A minibinder for a Butyrivibrio specificity domain protein

The target is the type I restriction modification DNA specificity domain-containing protein from Butyrivibrio sp. XB500-5.

Target sequence: MELFGLYPQDEKMKELVGSIKTGKLNANAEKADGEYPFFTCDANPKRIDKYAFDTEAILVSGNGSQIGHINYYNGKFNAYQRTYVLSDFSERINIKYLLEYFKIFLKPYIVENSIGSAIPYITLPMLENFMISVPDIEVQERFVLFVEQSDKSKYLCHSVRRLLC

Starting binder: MSEEEEKEELKKFLKEIIRDLEEFVEHLRRLAILKRFLLEEAEYEGVDPEEVEEAVNRMAKRLIALSLLYIARKIERYLEKEEEAEEEEE

Structure prediction before any mutation:
């Protein structure tokens, strides 16, 4: 929390994301030669022959071994009944900024809120109440560009060591 | 369960643990990127860079602790299933 004295985490996700729904299909609905992505709770999407969504979306795996995994897609797709589809984003939030924000902060939030549970899973209230830092759009854009440039960097071990020290 | 099925389940579990570790390291990499970004923004905004360093370092320590606990619990759960399966066979 003190990390964000410069850019406080004071907005709820439900104020920034107009639609948060799950898919409706079992995982066995996949068709290997299907035209559309089928987002399950695995990190890599499968294929399917029918779509239920045609939108720009962030996809959050709601259970399973890769709970909290984040995917991005813009187009026609379908989703598993425990995959959350986030769409209809506020004009105040850059979607690529939000994607990177989730990659840093969502998984720890899920883990903290799941400690003590026998089987971790994401609930709709957990997502709706997730706190987001929403700096000015220019700051968000600078962050996105910074991440994109840094993703071409290499030394993961070296960077992690400096972070810890 | 046959011996080969037990080996395949263990292998699958170990691959899952490796994937979790790789995701943890990637998460730390993204936090390091965030740290560098915030240090540049703090310079622009006139904020003390030591405050940024300390805040991100605390977050990294918390993330490491949570990740280790998460992995430890997965291993404990796997071992409990093994014990239950052996008791049922006897």
């Amino acid at each position: 929390m003190e990390l964000f004295g410069l850019y406080p985490q004071d907005e709820k996700m439900k104020e920034l994301v107009g639609s948060i729904k799950t898919g409706k299909l079992n995982a066995n609905a996949e068709k290997a030669d299907g035209e559309y992505p089928f987002f399950t709770c695995d990190a890599n999407p499968k294929r399917i022959d029918k779509y239920a969504f045609d939108t720009e979306a962030i996809l959050v795996s709601g259970n399973g071994s890769q709970i909290g995994h984040i995917n991005y897609y813009n187009g026609k797709f379908n989703a598993y009944q425990r995959t959350y589809v986030l769409s209809d984003f506020s004009e105040r939030i850059n979607i690529k900024y939000l994607l990177e924000y989730f990659k840093i902060f969502l998984k720890p939030y899920i883990v903290e809120n799941s400690i003590g549970s026998a089987i971790p899973y994401i609930t709709l209230p957990m997502l709706e109440n997730f706190m987001i830092s929403v700096p000015d759009i220019e700051v968000q854009e600078r962050f996105v560009l910074f991440v994109e440039q840094s993703d071409k960097s290499k030394y993961l071990c070296h960077s992690v060591r400096r972070l810890l020290c | 369960m046959s011996e080969e099925e037990e080996k395949e389940e263990l292998k699958k579990f170990l691959k899952e643990i490796i994937r979790d570790l790789e995701e943890f390291v990637e998460h730390l990499r993204r936090l390091a990127i965030l740290k560098r970004f915030l240090l540049e923004e703090a310079e622009y905004e006139g904020v003390d860079p030591e405050e940024v360093e300390e805040a991100v370092n605390r977050m990294a320590k918390r993330l490491i602790a949570l990740s280790l606990l998460y992995i430890a619990r997965k291993i404990e759960r796997y071992l409990e299933k093994e014990e239950e399966a052996e008791e049922e066979e006897e």

All structures here are models, and every statement about binding is a prediction drawn from them rather than a measurement.

Where N57→Y + R58→F is made, the binder's predicted affinity is preserved. Both positions, on its second helix, only graze the target's termini. The aromatic rings do little more, brushing target L164 and M1, and the parent sequence stays.

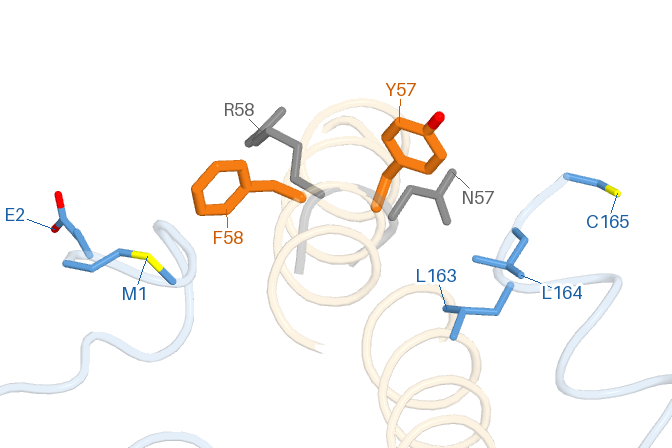
N57→Y + R58→F near target M1, E2 and L163 to C165, with old side chains gray, new ones orange and target residues blue. In every panel, a dashed line is a polar contact in that particular model; the text follows the consensus of the predictions, so the two can differ.

Here R30→V + F37→E lowers predicted binding sharply. In the parent's first helix, R30 forms a salt bridge with target E100, and F37 lies against target R142, F143 and F146. The variant cannot be docked with confidence, so its contacts are unknown, but losing an ion pair while putting a charge on an aromatic patch is plausibly costly.

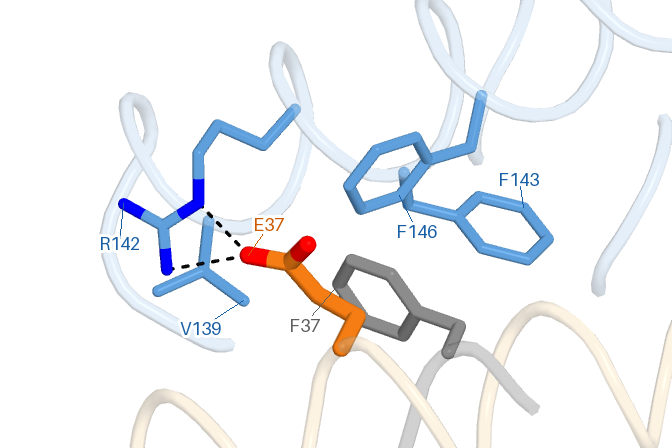
F37→E beside target V139, R142, F143 and F146.

Judged against the parent sequence, A55→V + R62→E confers no real change in predicted binding. Valine skims target L3 just as alanine does. The charge reversal removes the salt bridge from binder R62 to target E112, which suggests that this pair is dispensable.

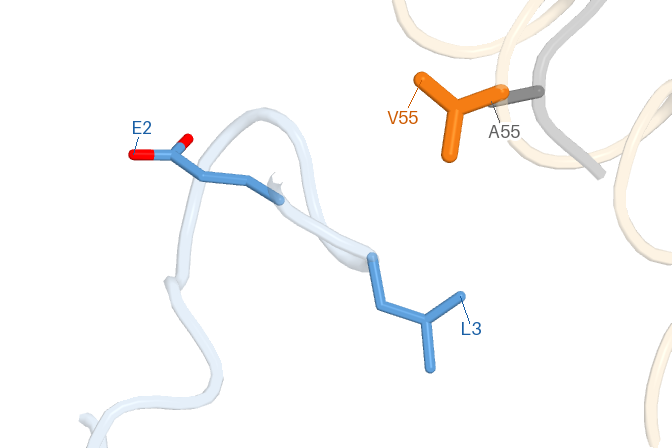
A55→V near target E2 and L3.

With R19→K + E40→M, modeled affinity holds. Lysine still rests on target Q66 but lacks arginine's hydrogen bond to S65, while methionine takes over glutamate's packing on target F146. Neither first-helix site seems to need its original chemistry.

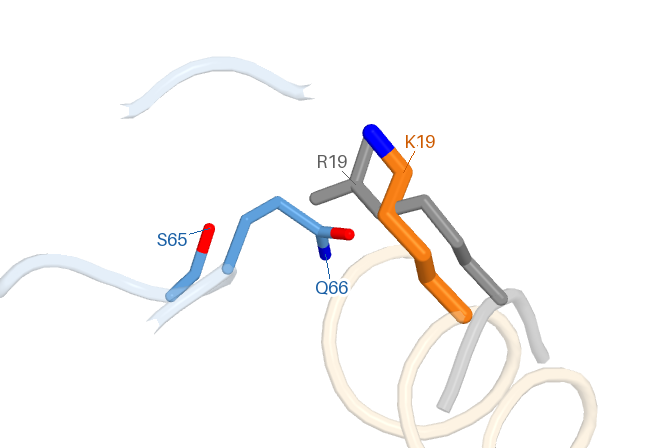
R19→K beside target S65 and Q66.

Here A32→V + F37→L greatly weakens predicted binding. Valine loses alanine's contacts with target S159 and L163. Leucine keeps the phenylalanine's neighbors and adds target V139, but the hydrogen bond from binder R36 to target S150 disappears. A branched side chain may fit the aromatic patch less well than a flat ring, though either mutation could be responsible.

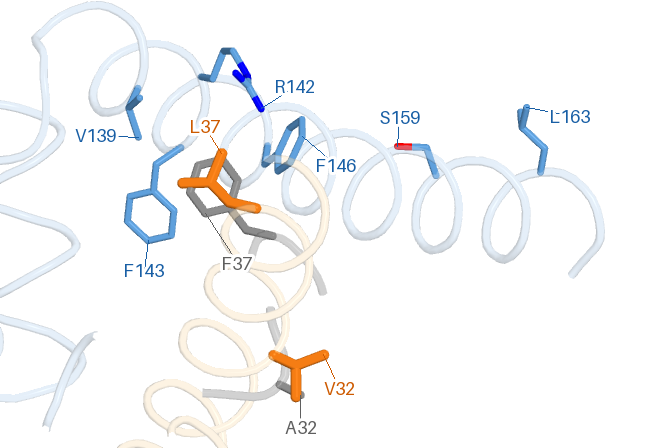
A32→V + F37→L with target V139, R142, F143, F146, S159 and L163.

Relative to the parent, E16→R + A42→W diminishes predicted binding. Position 16 stays against target S65. Alanine 42 hardly reaches target L6, whereas tryptophan presses on target Y7 and V139, and binder E41 loses its hydrogen bond and packing with Y7. The bulky ring may be displacing a useful interaction.

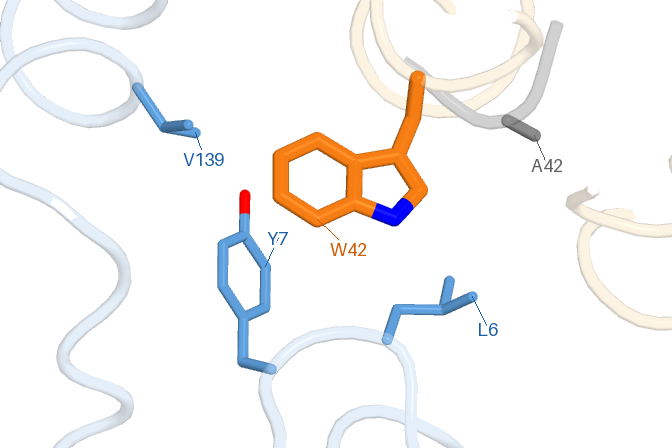
A42→W among target L6, Y7 and V139.

Where E16→M + F37→I is made, predicted affinity slips. Methionine only brushes target S65 and Q66, a looser contact than glutamate makes with S65. Isoleucine meets the same target residues as F37, yet binder R36 again loses its bond to target S150. Hydrophobicity alone may be insufficient at 37, although position 16 could contribute.

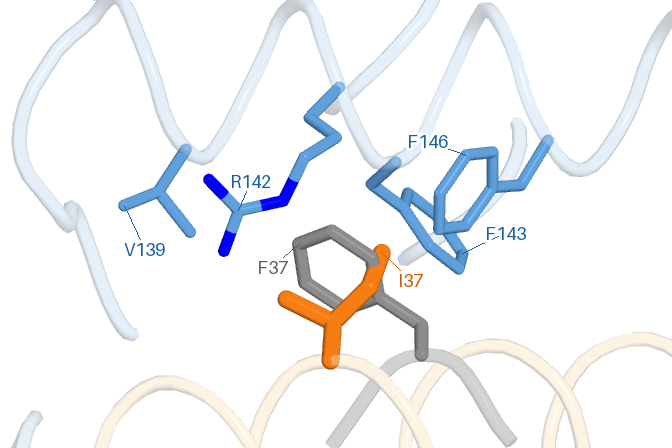
F37→I against target V139, R142, F143 and F146.

Here E23→N + N57→D keeps modeled binding steady. Asparagine retains the first helix's hydrogen bond to target Q66 but gives up the salt bridge to K107, apparently at little cost. Aspartate 57 loses what was only a glancing contact with the target's C-terminus.

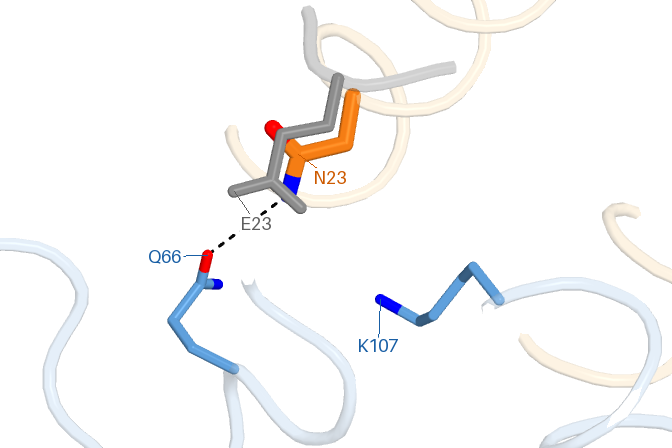
E23→N near target Q66 and K107.

Against the parent, V56→I + M59→Q improves predicted binding. On the second helix, V56 scarcely touches target L163, and M59 lies on target L3 and F105. Both replacements instead pack on target F4. Binder L38 and V52 also pick up target L6, and binder L63 reaches target F105. The target's hydrophobic N-terminal segment seems better seated, though neither mutation can be credited alone. This variant becomes the parent sequence.

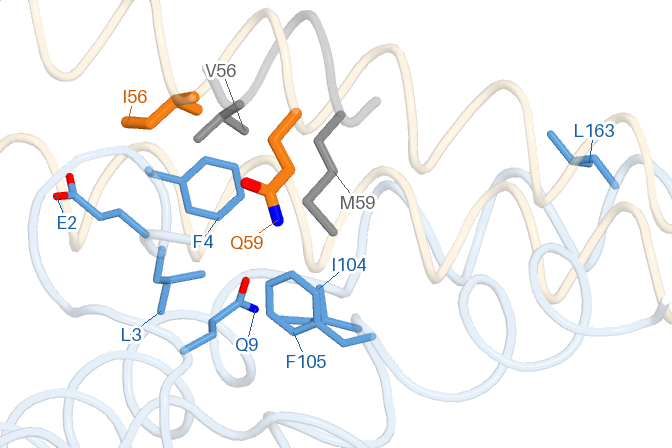
V56→I + M59→Q with target L3, F4, I104, F105 and L163.

With Y44→F + I56→A, predicted affinity falls. Binder position 44 loses its faint contact with target R142. Alanine still touches target F4, but binder V52 and L63 let go of target L6 and F105. A larger side chain at 56 may help hold this region together, and the parent keeps its isoleucine.

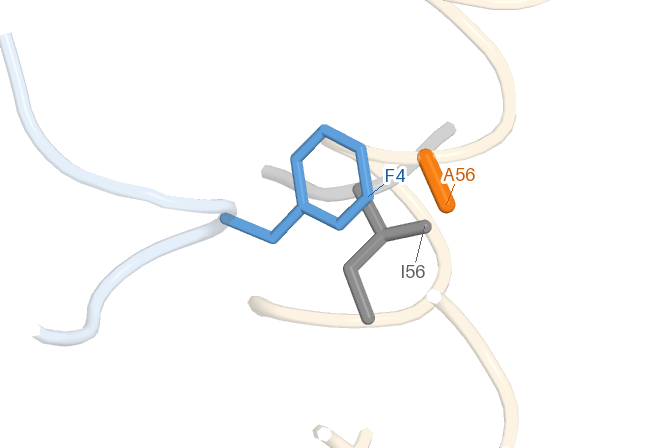
I56→A beside target F4.

Here L38→Y + L63→A leaves predicted binding about level. Tyrosine keeps target F4 and Y7 but loses L6, and alanine keeps target P108 but loses F105. New packing of binder E45 on target L6, and of binder Q59 on target L3, may compensate.

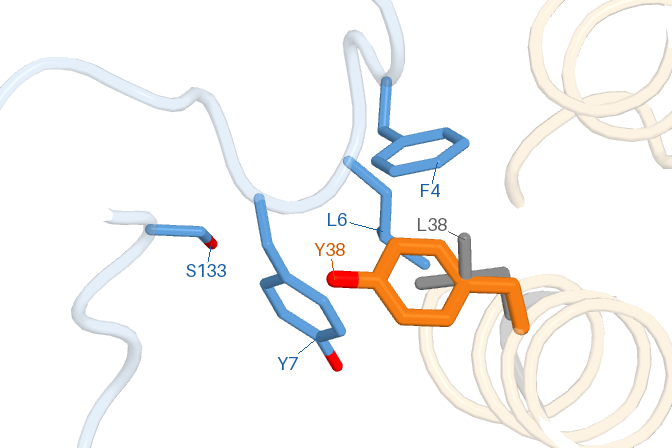
L38→Y near target F4, L6, Y7 and S133.

Compared with the parent, H27→V + A85→L makes little difference to modeled binding. Binder H27 hydrogen-bonds to the backbone of target I104 and packs on I104 and P108. Valine retains just the I104 packing, which seems adequate. Position 85 has no lasting target contact in either form.

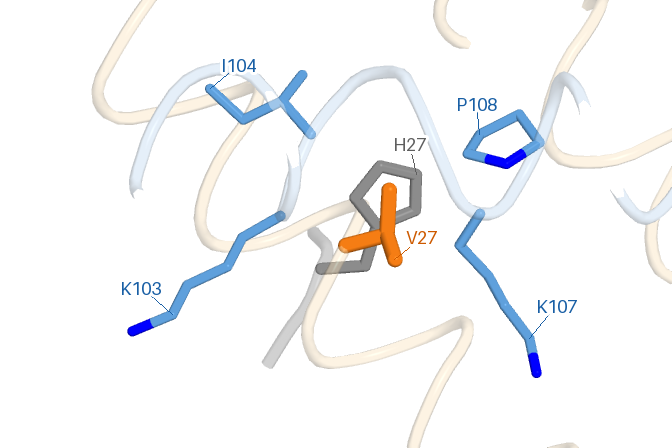
H27→V with target K103, I104, K107 and P108.

Where R29→L + F37→I is made, predicted affinity drops steeply. Leucine forfeits the first helix's salt bridge to target D151 and its packing on K154, and only skims S150. Isoleucine misses target V139, which F37 reaches in this parent. Every variant lacking F37 has fared poorly, pointing to the ring, but the lost ion pair may deepen this drop.

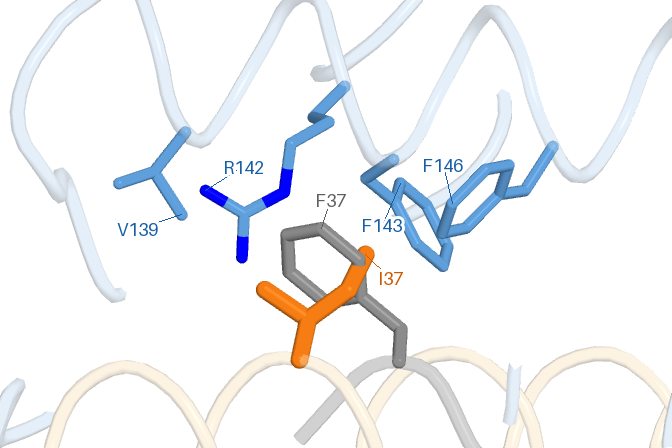
F37→I beside target V139, R142, F143 and F146.

Here I33→N + L66→T holds predicted binding steady. Asparagine trades packing on target F146, V147 and S150 for a hydrogen bond to S150. Threonine, on the second helix, keeps leucine's contacts with target P108, V111 and E112 and hydrogen-bonds to E112. Polar residues may be tolerated here because each finds a partner.

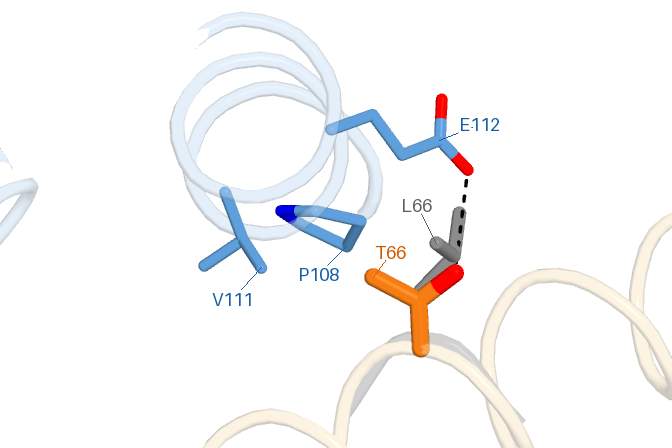
L66→T against target P108, V111 and E112.

Judged against the parent, V25→I + R30→E greatly diminishes predicted binding. Position 25 makes no stable contact before or after, so suspicion falls on 30. Arginine pairs with target E100 and packs on K103 and I104, whereas glutamate loses these contacts and puts a negative charge beside E100, where repulsion is likely.

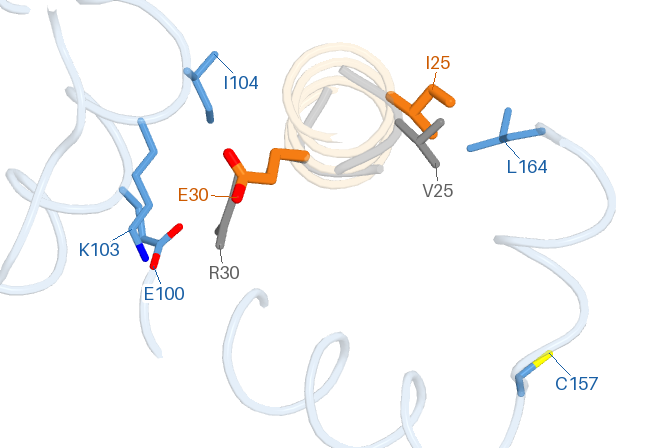
V25→I + R30→E with target E100, K103, I104, C157 and L164.

With H27→V + R62→K, modeled affinity is maintained. Valine packs on target I104 and P108 without the backbone hydrogen bond, and lysine only grazes target E112 in place of arginine's salt bridge. Both polar interactions again look optional.

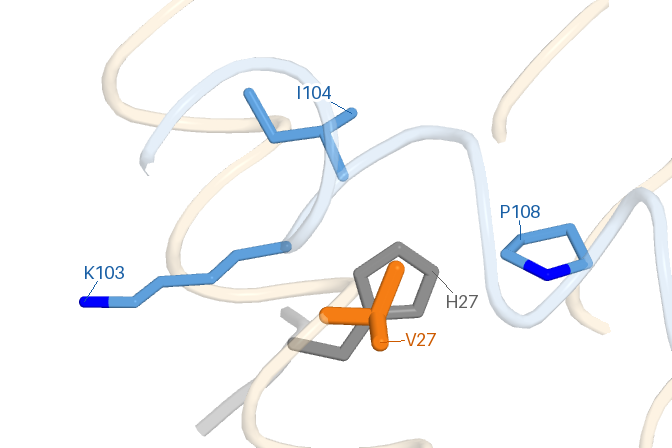
H27→V near target K103, I104 and P108.

Here H27→Y + Y44→R raises predicted binding. Tyrosine keeps the backbone hydrogen bond and packing at target I104, though it loses P108. Arginine 44 packs on target R142, which the old tyrosine hardly reached, despite their like charges. On the second helix, L69 gains target V111 and R77 gains target I119. Broader packing may explain the improvement, but the contacts do not show which mutation drives it. Both are kept.

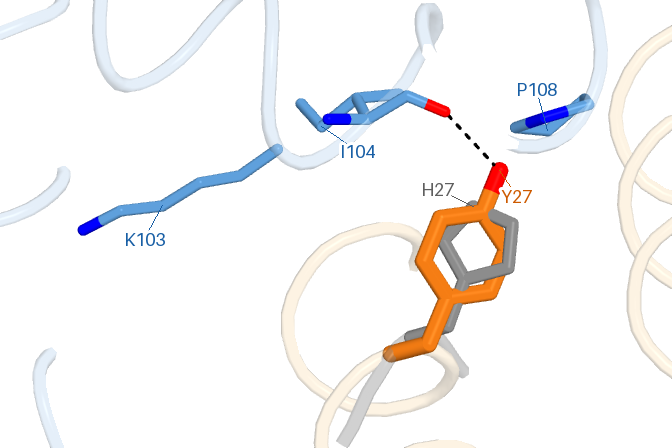
H27→Y beside target K103, I104 and P108.

This last variant is the best overall. It carries H27→Y + Y44→R + V56→I + M59→Q, has a confidently modeled interface, and is predicted to bind far better than the starting binder.

Final binder: MSEEEEKEELKKFLKEIIRDLEEFVEYLRRLAILKRFLLEEAEREGVDPEEVEEAINRQAKRLIALSLLYIARKIERYLEKEEEAEEEEE

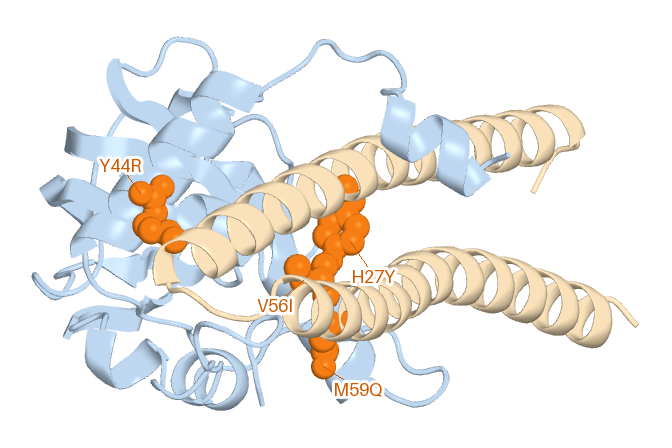
The final complex, with the target pale blue, the binder pale orange and side chains that differ from the start as orange spheres.

The predictions favor a binder with phenylalanine at 37, against target V139, R142, F143 and F146, and arginine at 30, paired with target E100. They also favor covering target F4 and L6, with binder I56 and Q59 on F4 and hydrophobic L34, L38 and V52 around them. Binder Y27 on target I104 and R44 on target R142 are favored as a pair. Positions 19, 23, 40, 57, 58 and 62 look permissive, and 33 and 66 accept polar side chains that can hydrogen-bond.

Since mutations always come in pairs, the cautions are inferences. The models argue against aliphatic or acidic residues at 37 and against an acid facing target E100. More tentatively, they disfavor removing binder R29 from target D151, shrinking position 56 to alanine, or placing a bulky ring at 42 that disturbs binder E41's hold on target Y7.